Client: A phenylalanine sits beside two histidines on a helix of my target, a CHY-type domain-containing protein. I have an 85-residue minibinder for the surface around it.

The target sequence is: MKRVYGKQIDRQTRCIHYSTEKDIIAIKFHCCKKFYPCYQCHQESEAHAISVWPSDQFGERAILCGVCGYEHTIRAYLETDRCLKCHSVFNEGCKFHYHLYFEKD

The starting binder is: QSAIEKAIKKIKRLIKNLKYFKKLLKEPPDEPDLRNPENLRKYKKDVRKQIKLAKKQIKKLYKKLKKLAKKNGVSYKFLIKKILN

In silico complex, binder last:
Amino acid sequence: MKRVYGKQIDRQTRCIHYSTEKDIIAIKFHCCKKFYPCYQCHQESEAHAISVWPSDQFGERAILCGVCGYEHTIRAYLETDRCLKCHSVFNEGCKFHYHLYFEKD
Amino acid sequence: QSAIEKAIKKIKRLIKNLKYFKKLLKEPPDEPDLRNPENLRKYKKDVRKQIKLAKKQIKKLYKKLKKLAKKNGVSYKFLIKKILN
């Protein structure tokens, strides 16, 4: 499984900010190409401004399932509510940060 | 690839990010979670922070560019014009 950065990261990529059973993804940030479990973990670890994945790069494997280590493309992740490999259900809450990760149309 | 070219490329990228975040602030996405006023407030706070960070980075890079222009005998005004095109 790819390395995940952040604060108090468990084996399934939960962090100090989001630790419910369904908080099992990590996001590769376009600006630094590092996986973090959430926006807040990135903000606490990095001093640079975030850049977003442009829509023509939604084929990039930027979403990691913390349960099985499968890497989803951005496009696939935006169209599913669970891991395509292990079927673990993703947390539907806090999607309001998505447009800080991925370009809005 | 010169230090000047690298600085210009980074400034252009940060300006593009800045414009995107300003648009997000003006036109927040129509997401269910953002219909909650407290979530919308937190979202706007986060977007404003990104705008502030981008402006700080741009300012620092313009200062670096001015020093590089002087060191290399290149017109700073010409480089600014190149960025804005």
């Amino acid at each position: 499984m790819k390395r995940v950065y952040g604060k108090q990261i468990d084996r399934q990529t939960r962090c100090i900010h989001y630790s419910t059973e369904k908080d099992i993804i990590a996001i590769k940030f376009h600006c630094c190409k590092k996986f973090y479990p959430c926006y807040q973990c990135h903000q606490e670890s990095e001093a640079h401004a975030i850049s977003v994945w442009p829509s023509d790069q939604f084929g990039e494997r930027a979403i990691l399932c913390g349960v099985c280590g499968y890497e989803h493309t951005i496009r696939a992740y935006l169209e599913t509510d669970r891991c395509l490999k292990c079927h673990s259900v993703f947390n539907e809450g806090c999607k309001f940060h998505y447009h800080l990760y991925f370009e809005k149309d | 690839q010169s230090a000047i070219e690298k600085a210009i490329k980074k400034i252009k990228r940060l300006i593009k990010n800045l414009k995107y975040f300003k648009k997000l602030l003006k036109e927040p996405p129509d997401e269910p979670d953002l219909r909650n006023p407290e979530n919308l407030r937190k979202y706007k706070k986060d977007v404003r922070k990104q705008i502030k960070l981008a402006k700080k980075q741009i300012k620092k890079l313009y200062k670096k560019l001015k020093k590089l222009a002087k060191k290399n005998g290149v017109s700073y005004k010409f480089l600014i014009k190149k960025i804005l095109n």

How do the two fit together?

Consultant: Every structure and binding outcome here is a computer prediction, and none is a measurement. That phenylalanine, target F96, meets the loop between the binder's first two helices. Helix 1 lies against target I50 to V52 and the region around H99, while helix 2 covers target Y39, Q43 and the loop from H48 to I50. Each mutant is compared with the reference, meaning the best design so far.

Client: Is the mutant with Y20F, L53F, A54L and Q57Y a stronger or weaker binder than the start?

Consultant: Far weaker, by prediction. On helix 1, Y20 hydrogen-bonds to the backbone of target H99 and K104, and phenylalanine lacks its hydroxyl. On helix 2, L53, A54 and Q57 all lie near target A49, with Q57 bonding to its backbone. Three larger side chains may crowd that loop, but the mutant has no reliable placement, and no single substitution can be blamed.

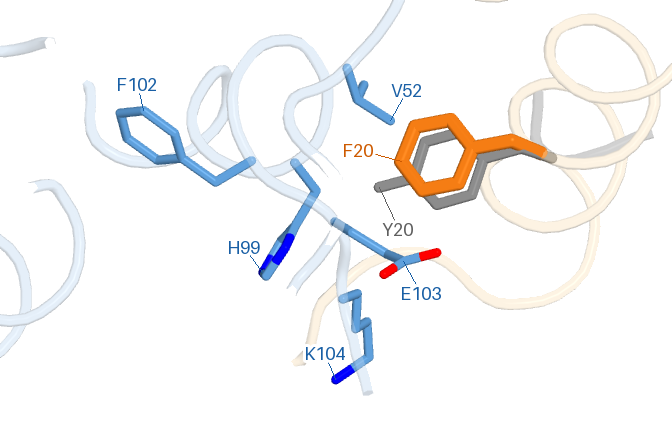
Y20F, with the mutant overlaid on the reference, near target V52, H99, F102, E103 and K104, showing the old side chain in gray, the new in orange and target residues in blue. Only one of the repeated predictions is pictured each time, with dashes for its possible hydrogen bonds; the description keeps to bonds found in a majority of the models.

Client: Would L24R, L34D, V47D and Q50E disrupt binding?

Consultant: Yes, predicted binding is severely disrupted. Binder L24 rests on target H99, L34 rests on target F96, and V47 grazes target L100. Binder Q50 hydrogen-bonds to target Y39, Q43 and the I50 backbone. All four positions become charged, which is probably costly where water is excluded, though no dependable structure shows the new contacts.

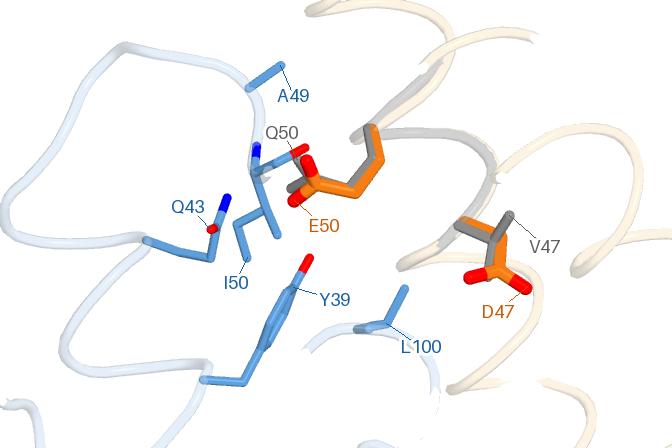
Q50E and V47D, overlaid on the reference, near target Y39, Q43, A49, I50 and L100.

Client: Could you say whether Y20R alone is a favourable change?

Consultant: No, it is predicted to be unfavourable. Besides its backbone bonds, the binder's tyrosine lies against target V52 and E103. Arginine can donate hydrogen bonds too, but its flexible chain may replace the ring poorly in this design. Where it would settle is uncertain.

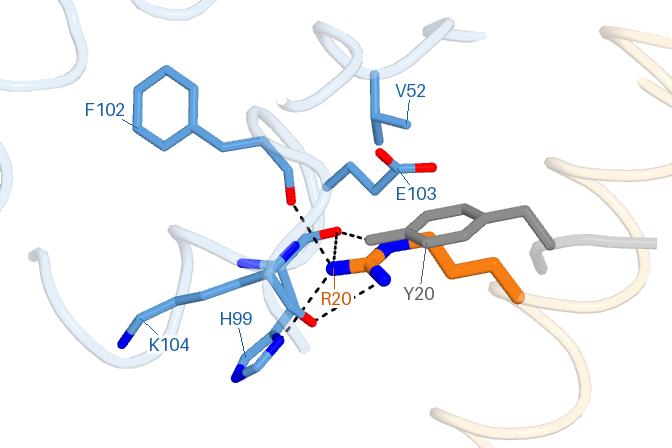
Y20R beside target V52, H99, F102, E103 and K104.

Client: Tell me whether Q57L is favourable or unfavourable.

Consultant: Strongly unfavourable in the model. Binder Q57 leans on target H48 and bonds to the A49 backbone. Leucine is similar in size, but its side chain cannot hydrogen-bond. No trustworthy complex emerges, so I can only infer that this polar link helps anchor helix 2.

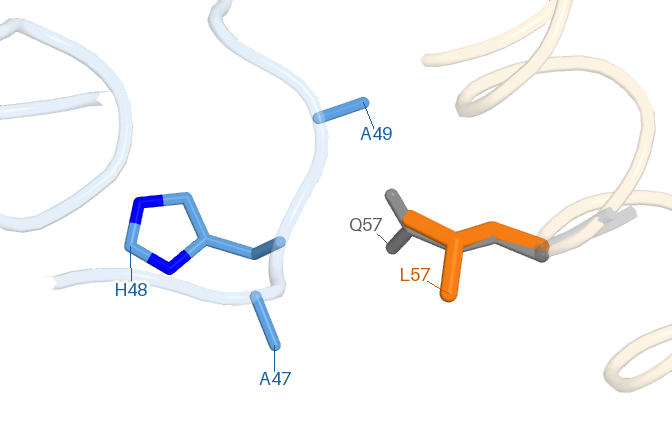
Q57L beside target A47, H48 and A49.

Client: Does the D46F mutant still hold onto the target as well as before?

Consultant: Yes, and it is predicted to hold far better. The aspartate on helix 2 touches target Y39 and bonds to H97. Phenylalanine instead fits against target Y39, Q43, I50 and L100, a largely nonpolar patch that probably suits a ring better than a charge. In the binder's loop, D33 takes over the bond to target H97, and E31 and P32 reach target F96. Binder Y20 and F21 give up some contacts, but this mutant becomes the reference.

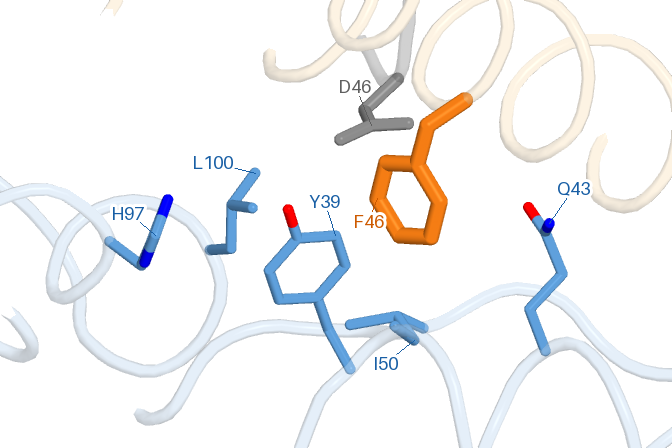
D46F among target Y39, Q43, I50, H97 and L100.

Client: With P29E, Y43I and Q57R added, is binding stronger or weaker?

Consultant: Weaker, as modelled. In the loop, E29 loses proline's contact with target H99. On helix 2, I43 touches target H97 and L100 but cannot make tyrosine's hydrogen bond to H99, and R57 lets go of target H48 and A49. Any of these losses could contribute.

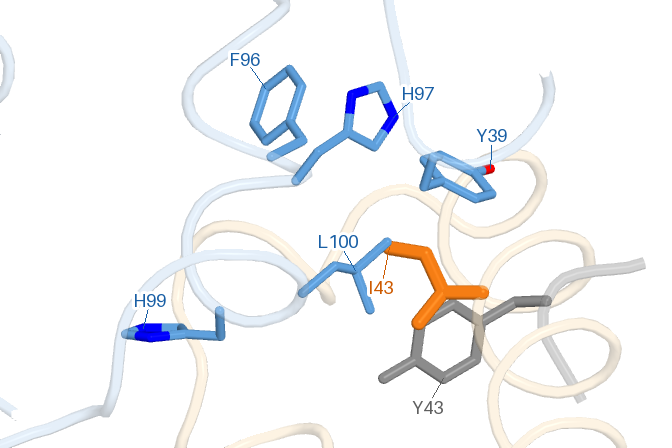
Y43I near target Y39, F96, H97, H99 and L100.

Client: Would K56R disrupt binding?

Consultant: No, predicted binding looks undisturbed. This helix 2 position keeps its positive charge, and neither side chain makes lasting contact with the target. The reference keeps K56.

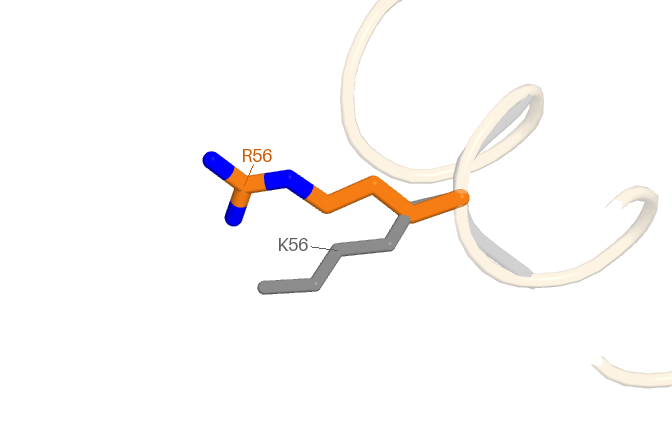
K56R, with no target residue near enough to draw.

Client: Is L53F on its own a favourable change?

Consultant: It is computed to be neutral. Binder L53 lies on target H48 and A49, and phenylalanine extends to A47 as well, while binder Y20 slips off target V52. This spot seems to accept a larger nonpolar group without rewarding it, so L53 stays.

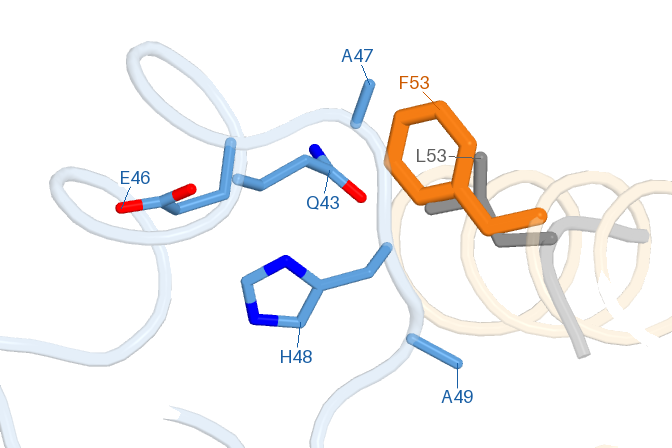
L53F near target Q43, E46, A47, H48 and A49.

Client: Are Y20E, E31A, F46L and Q57L together favourable or unfavourable?

Consultant: Very unfavourable, the prediction says. Binder L46 keeps target I50 and L100 but misses Y39 and Q43. Binder E20 trades target V52 and H99 for K104, L57 disengages, and A31 still touches target F96. The whole binder shifts, and its K9 and R13 form salt bridges with target D56, which apparently cannot make up for the losses.

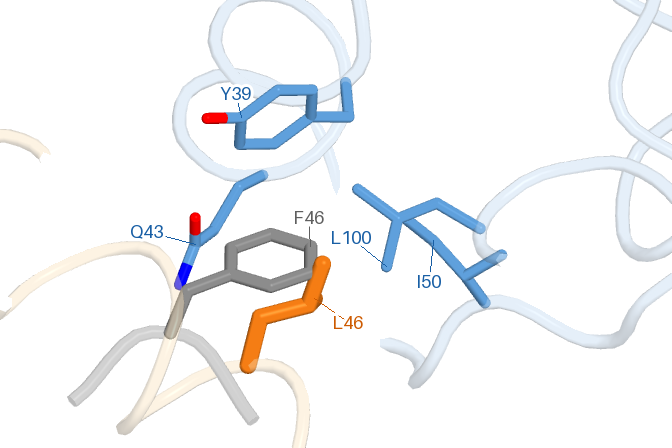
F46L among target Y39, Q43, I50 and L100.

Client: Does the binder hold on as well with L24H, P32Q and L53H?

Consultant: No, it is expected to hold much less well. Binder H24 only brushes target H99, where leucine sits snugly, and Q32 loses proline's contact with target F96. Binder H53 keeps its neighbours and adds a bond to the target A47 backbone, but binder D33 and Y43 lose their bonds to target H97 and H99. A looser grip on that target helix is a plausible cause.

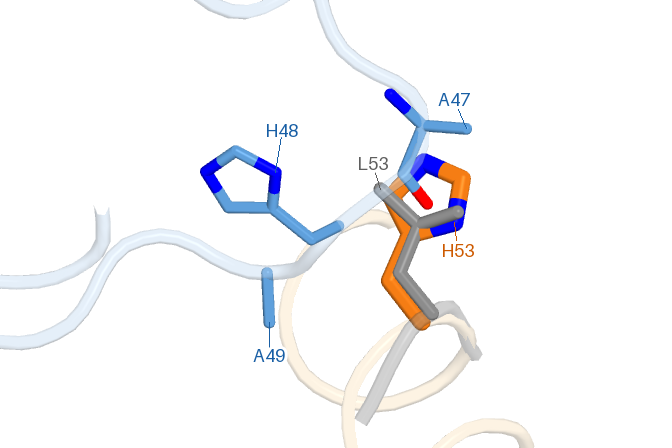
L53H beside target A47, H48 and A49.

Client: Is the F46M mutant stronger or weaker than the reference?

Consultant: Much weaker, by prediction. Methionine reaches target Y39 and L100 but not Q43 or I50, and binder D33 loses its bond to target H97. This single substitution suggests that being hydrophobic is not enough, and that the broad, rigid ring is what spans the patch.

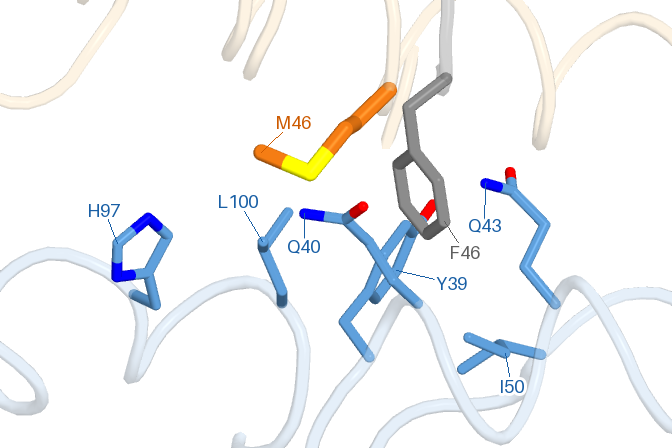
F46M among target Y39, Q40, Q43, I50, H97 and L100.

Client: Would Y20E by itself disrupt binding?

Consultant: Yes, modelled binding suffers. The binder's tyrosine touches target V52 and bonds to the H99 backbone, whereas glutamate finds no stable partner. It is shorter and cannot donate a hydrogen bond to a backbone carbonyl, which may explain the loss.

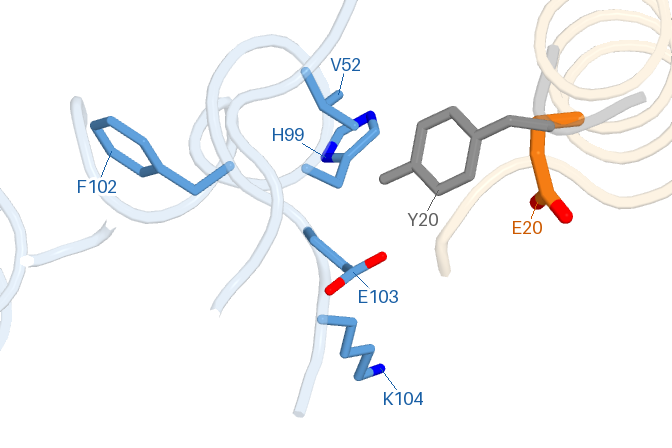
Y20E beside target V52, H99, F102, E103 and K104.

Client: Could you say whether combining Y20A, P29S, P32W and F46S is favourable?

Consultant: No, it is predicted to be highly unfavourable. Binder W32 spreads beyond proline's partner, target F96, to Y18, N91, G93 and H97. However, A20 loses contact, and S29 leaves target H99 and only skims F96. Binder S46 touches target Y39 and bonds to Q43, but no longer covers I50 or L100. The wider loop contact seemingly cannot offset what is lost elsewhere.

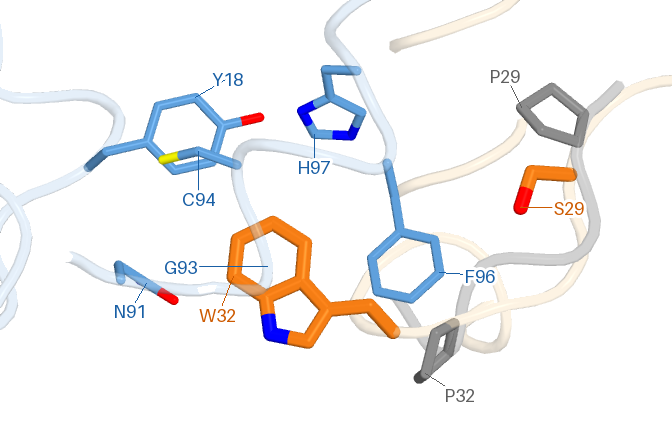
P32W and P29S, with the reference overlaid on the mutant, near target Y18, N91, G93, C94, F96 and H97.

Client: Does the N17D mutant hold on as well as the reference?

Consultant: No, its computed hold is far poorer. On helix 1, N17 bonds to the backbone of target I50 and touches S51. Aspartate has nearly the same shape but replaces a hydrogen-bond donor with a negative charge, which a backbone carbonyl would repel. That is an inference, since the mutant cannot be placed with confidence.

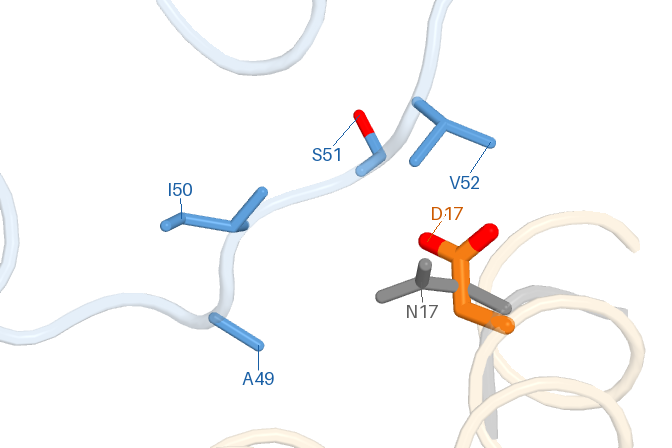
N17D, overlaid on the reference, near target A49, I50, S51 and V52.

Client: Do Y20L, L24I, Y43M and F46L give a stronger or weaker binder?

Consultant: A far weaker one in the model, with no clear bound arrangement. In the reference, binder Y20, L24 and Y43 all engage target H99, the tyrosines through hydrogen bonds, while F46 spans the nonpolar patch. The replacements are all hydrophobic, so the loss of three rings and two hydroxyls may be what matters.

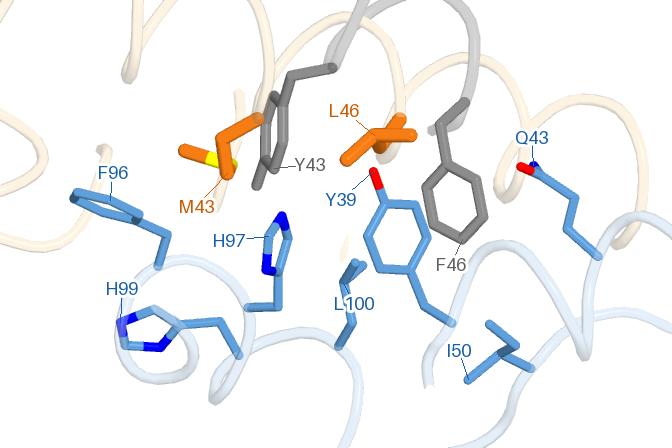
F46L and Y43M near target Y39, Q43, I50, F96, H97, H99 and L100.

Client: Would Y20W, F21L, P32R and Q50F disrupt binding?

Consultant: Yes, predicted binding drops sharply. Binder F21 and Q50 both press on target I50, and Q50 also bonds to its backbone, which a phenylalanine side chain cannot do. The other substitutions alter the binder's partners for target V52, H99 and F96. Without a credible structure or single mutants, these effects cannot be separated.

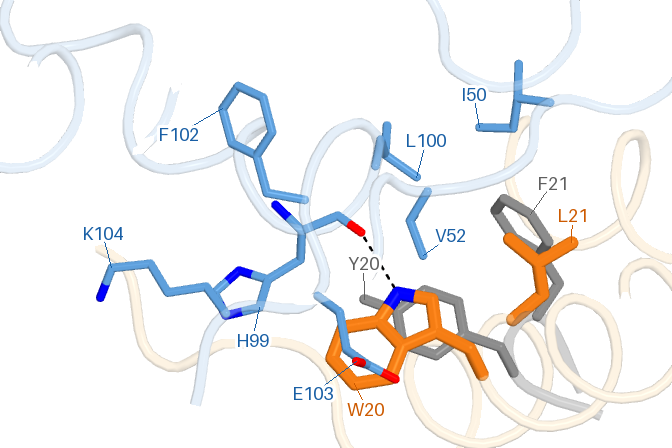
Y20W and F21L near target I50, V52, H99, L100, F102, E103 and K104.

Client: Tell me whether Y20R with E31I and D33E is favourable or unfavourable.

Consultant: Favourable, by prediction, and this becomes the reference. Binder R20 keeps the bond to the target H99 backbone, though it leaves V52. Binder I31 offers target F96 a nonpolar partner in place of an acid, and the longer E33 leaves F96 to bond with target Y18 as well as H97. Binder Y43 loses some packing. Since Y20R alone hurts the starting design, the loop substitutions may supply the gain, but the background now includes F46, so the credit remains open.

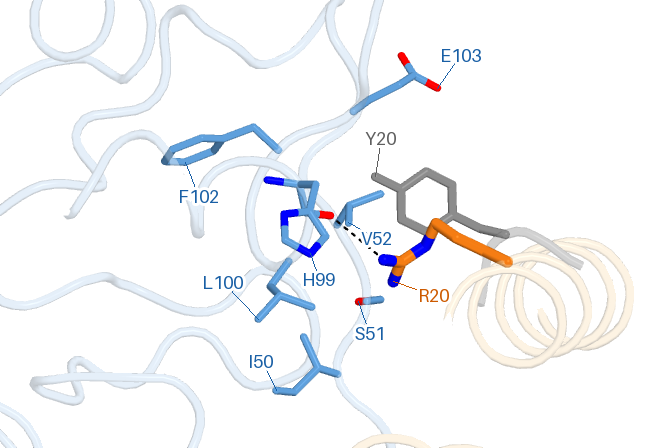
Y20R near target I50, S51, V52, H99, L100, F102 and E103.

Client: With L14V, N17A, K45R and K60R, does it still hold on as well?

Consultant: Yes, and even better in the model, so all four are kept. Binder positions 14 and 45 have no persistent target contact before or after, R60 just grazes target A47, and A17 gives up the bond to the target I50 backbone. Elsewhere, binder R13 settles on target H30 and S51, and target Q43 bonds to the backbone of binder F46 instead of to Q50. The substituted residues' own contacts do not explain the gain. It does suggest that N17D suffers more from its charge than from a missing bond.

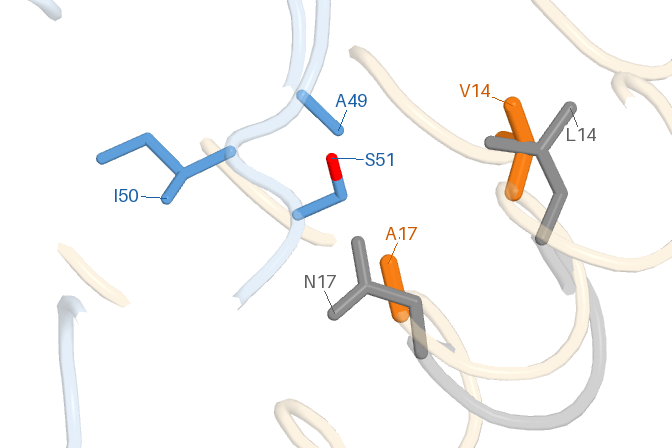
N17A and L14V near target A49, I50 and S51.

Client: Which design is best overall?

Consultant: That last mutant, which is predicted to bind far better than the start. It carries L14V, N17A, Y20R, E31I, D33E, K45R, D46F and K60R.

Its sequence is: QSAIEKAIKKIKRVIKALKRFKKLLKEPPDIPELRNPENLRKYKRFVRKQIKLAKKQIKRLYKKLKKLAKKNGVSYKFLIKKILN

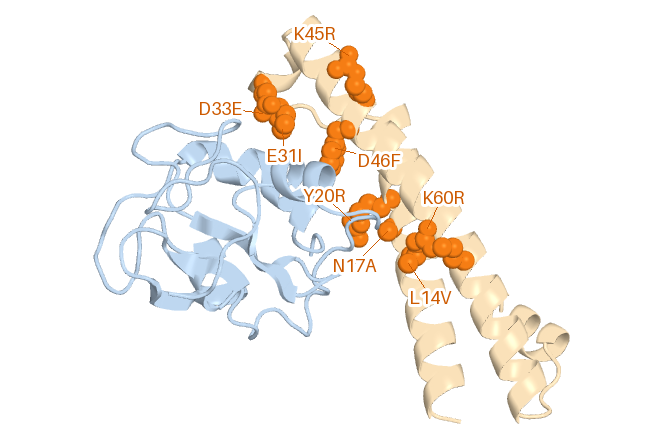
The whole final complex, with the target in pale blue, the binder in pale orange and side chains that differ from the start as orange spheres.

Client: What does this target want from a binder?

Consultant: Most clearly, the predictions favour phenylalanine at binder position 46, spanning target Y39, Q43, I50 and L100. Aspartate and methionine both do far worse there. Further along helix 2, they favour glutamine at 57, bonded to the target's loop backbone. Binder Q50 plays a similar part, though it is only ever changed alongside other positions, and either leucine or phenylalanine serves at 53.

In the binder's loop, the favoured design sets nonpolar I31 and P32 against target F96, with E33 bonded to target H97. Binder L24 and Y43 hold target H99, and F21 covers target I50. Position 20 seems to suit a long hydrogen-bond donor, either tyrosine or, in the later background, arginine.

The predictions argue against a negative charge at binder positions 17 and 20, against leucine at 57, and against giving up the ring at 46, even when new contacts appear elsewhere.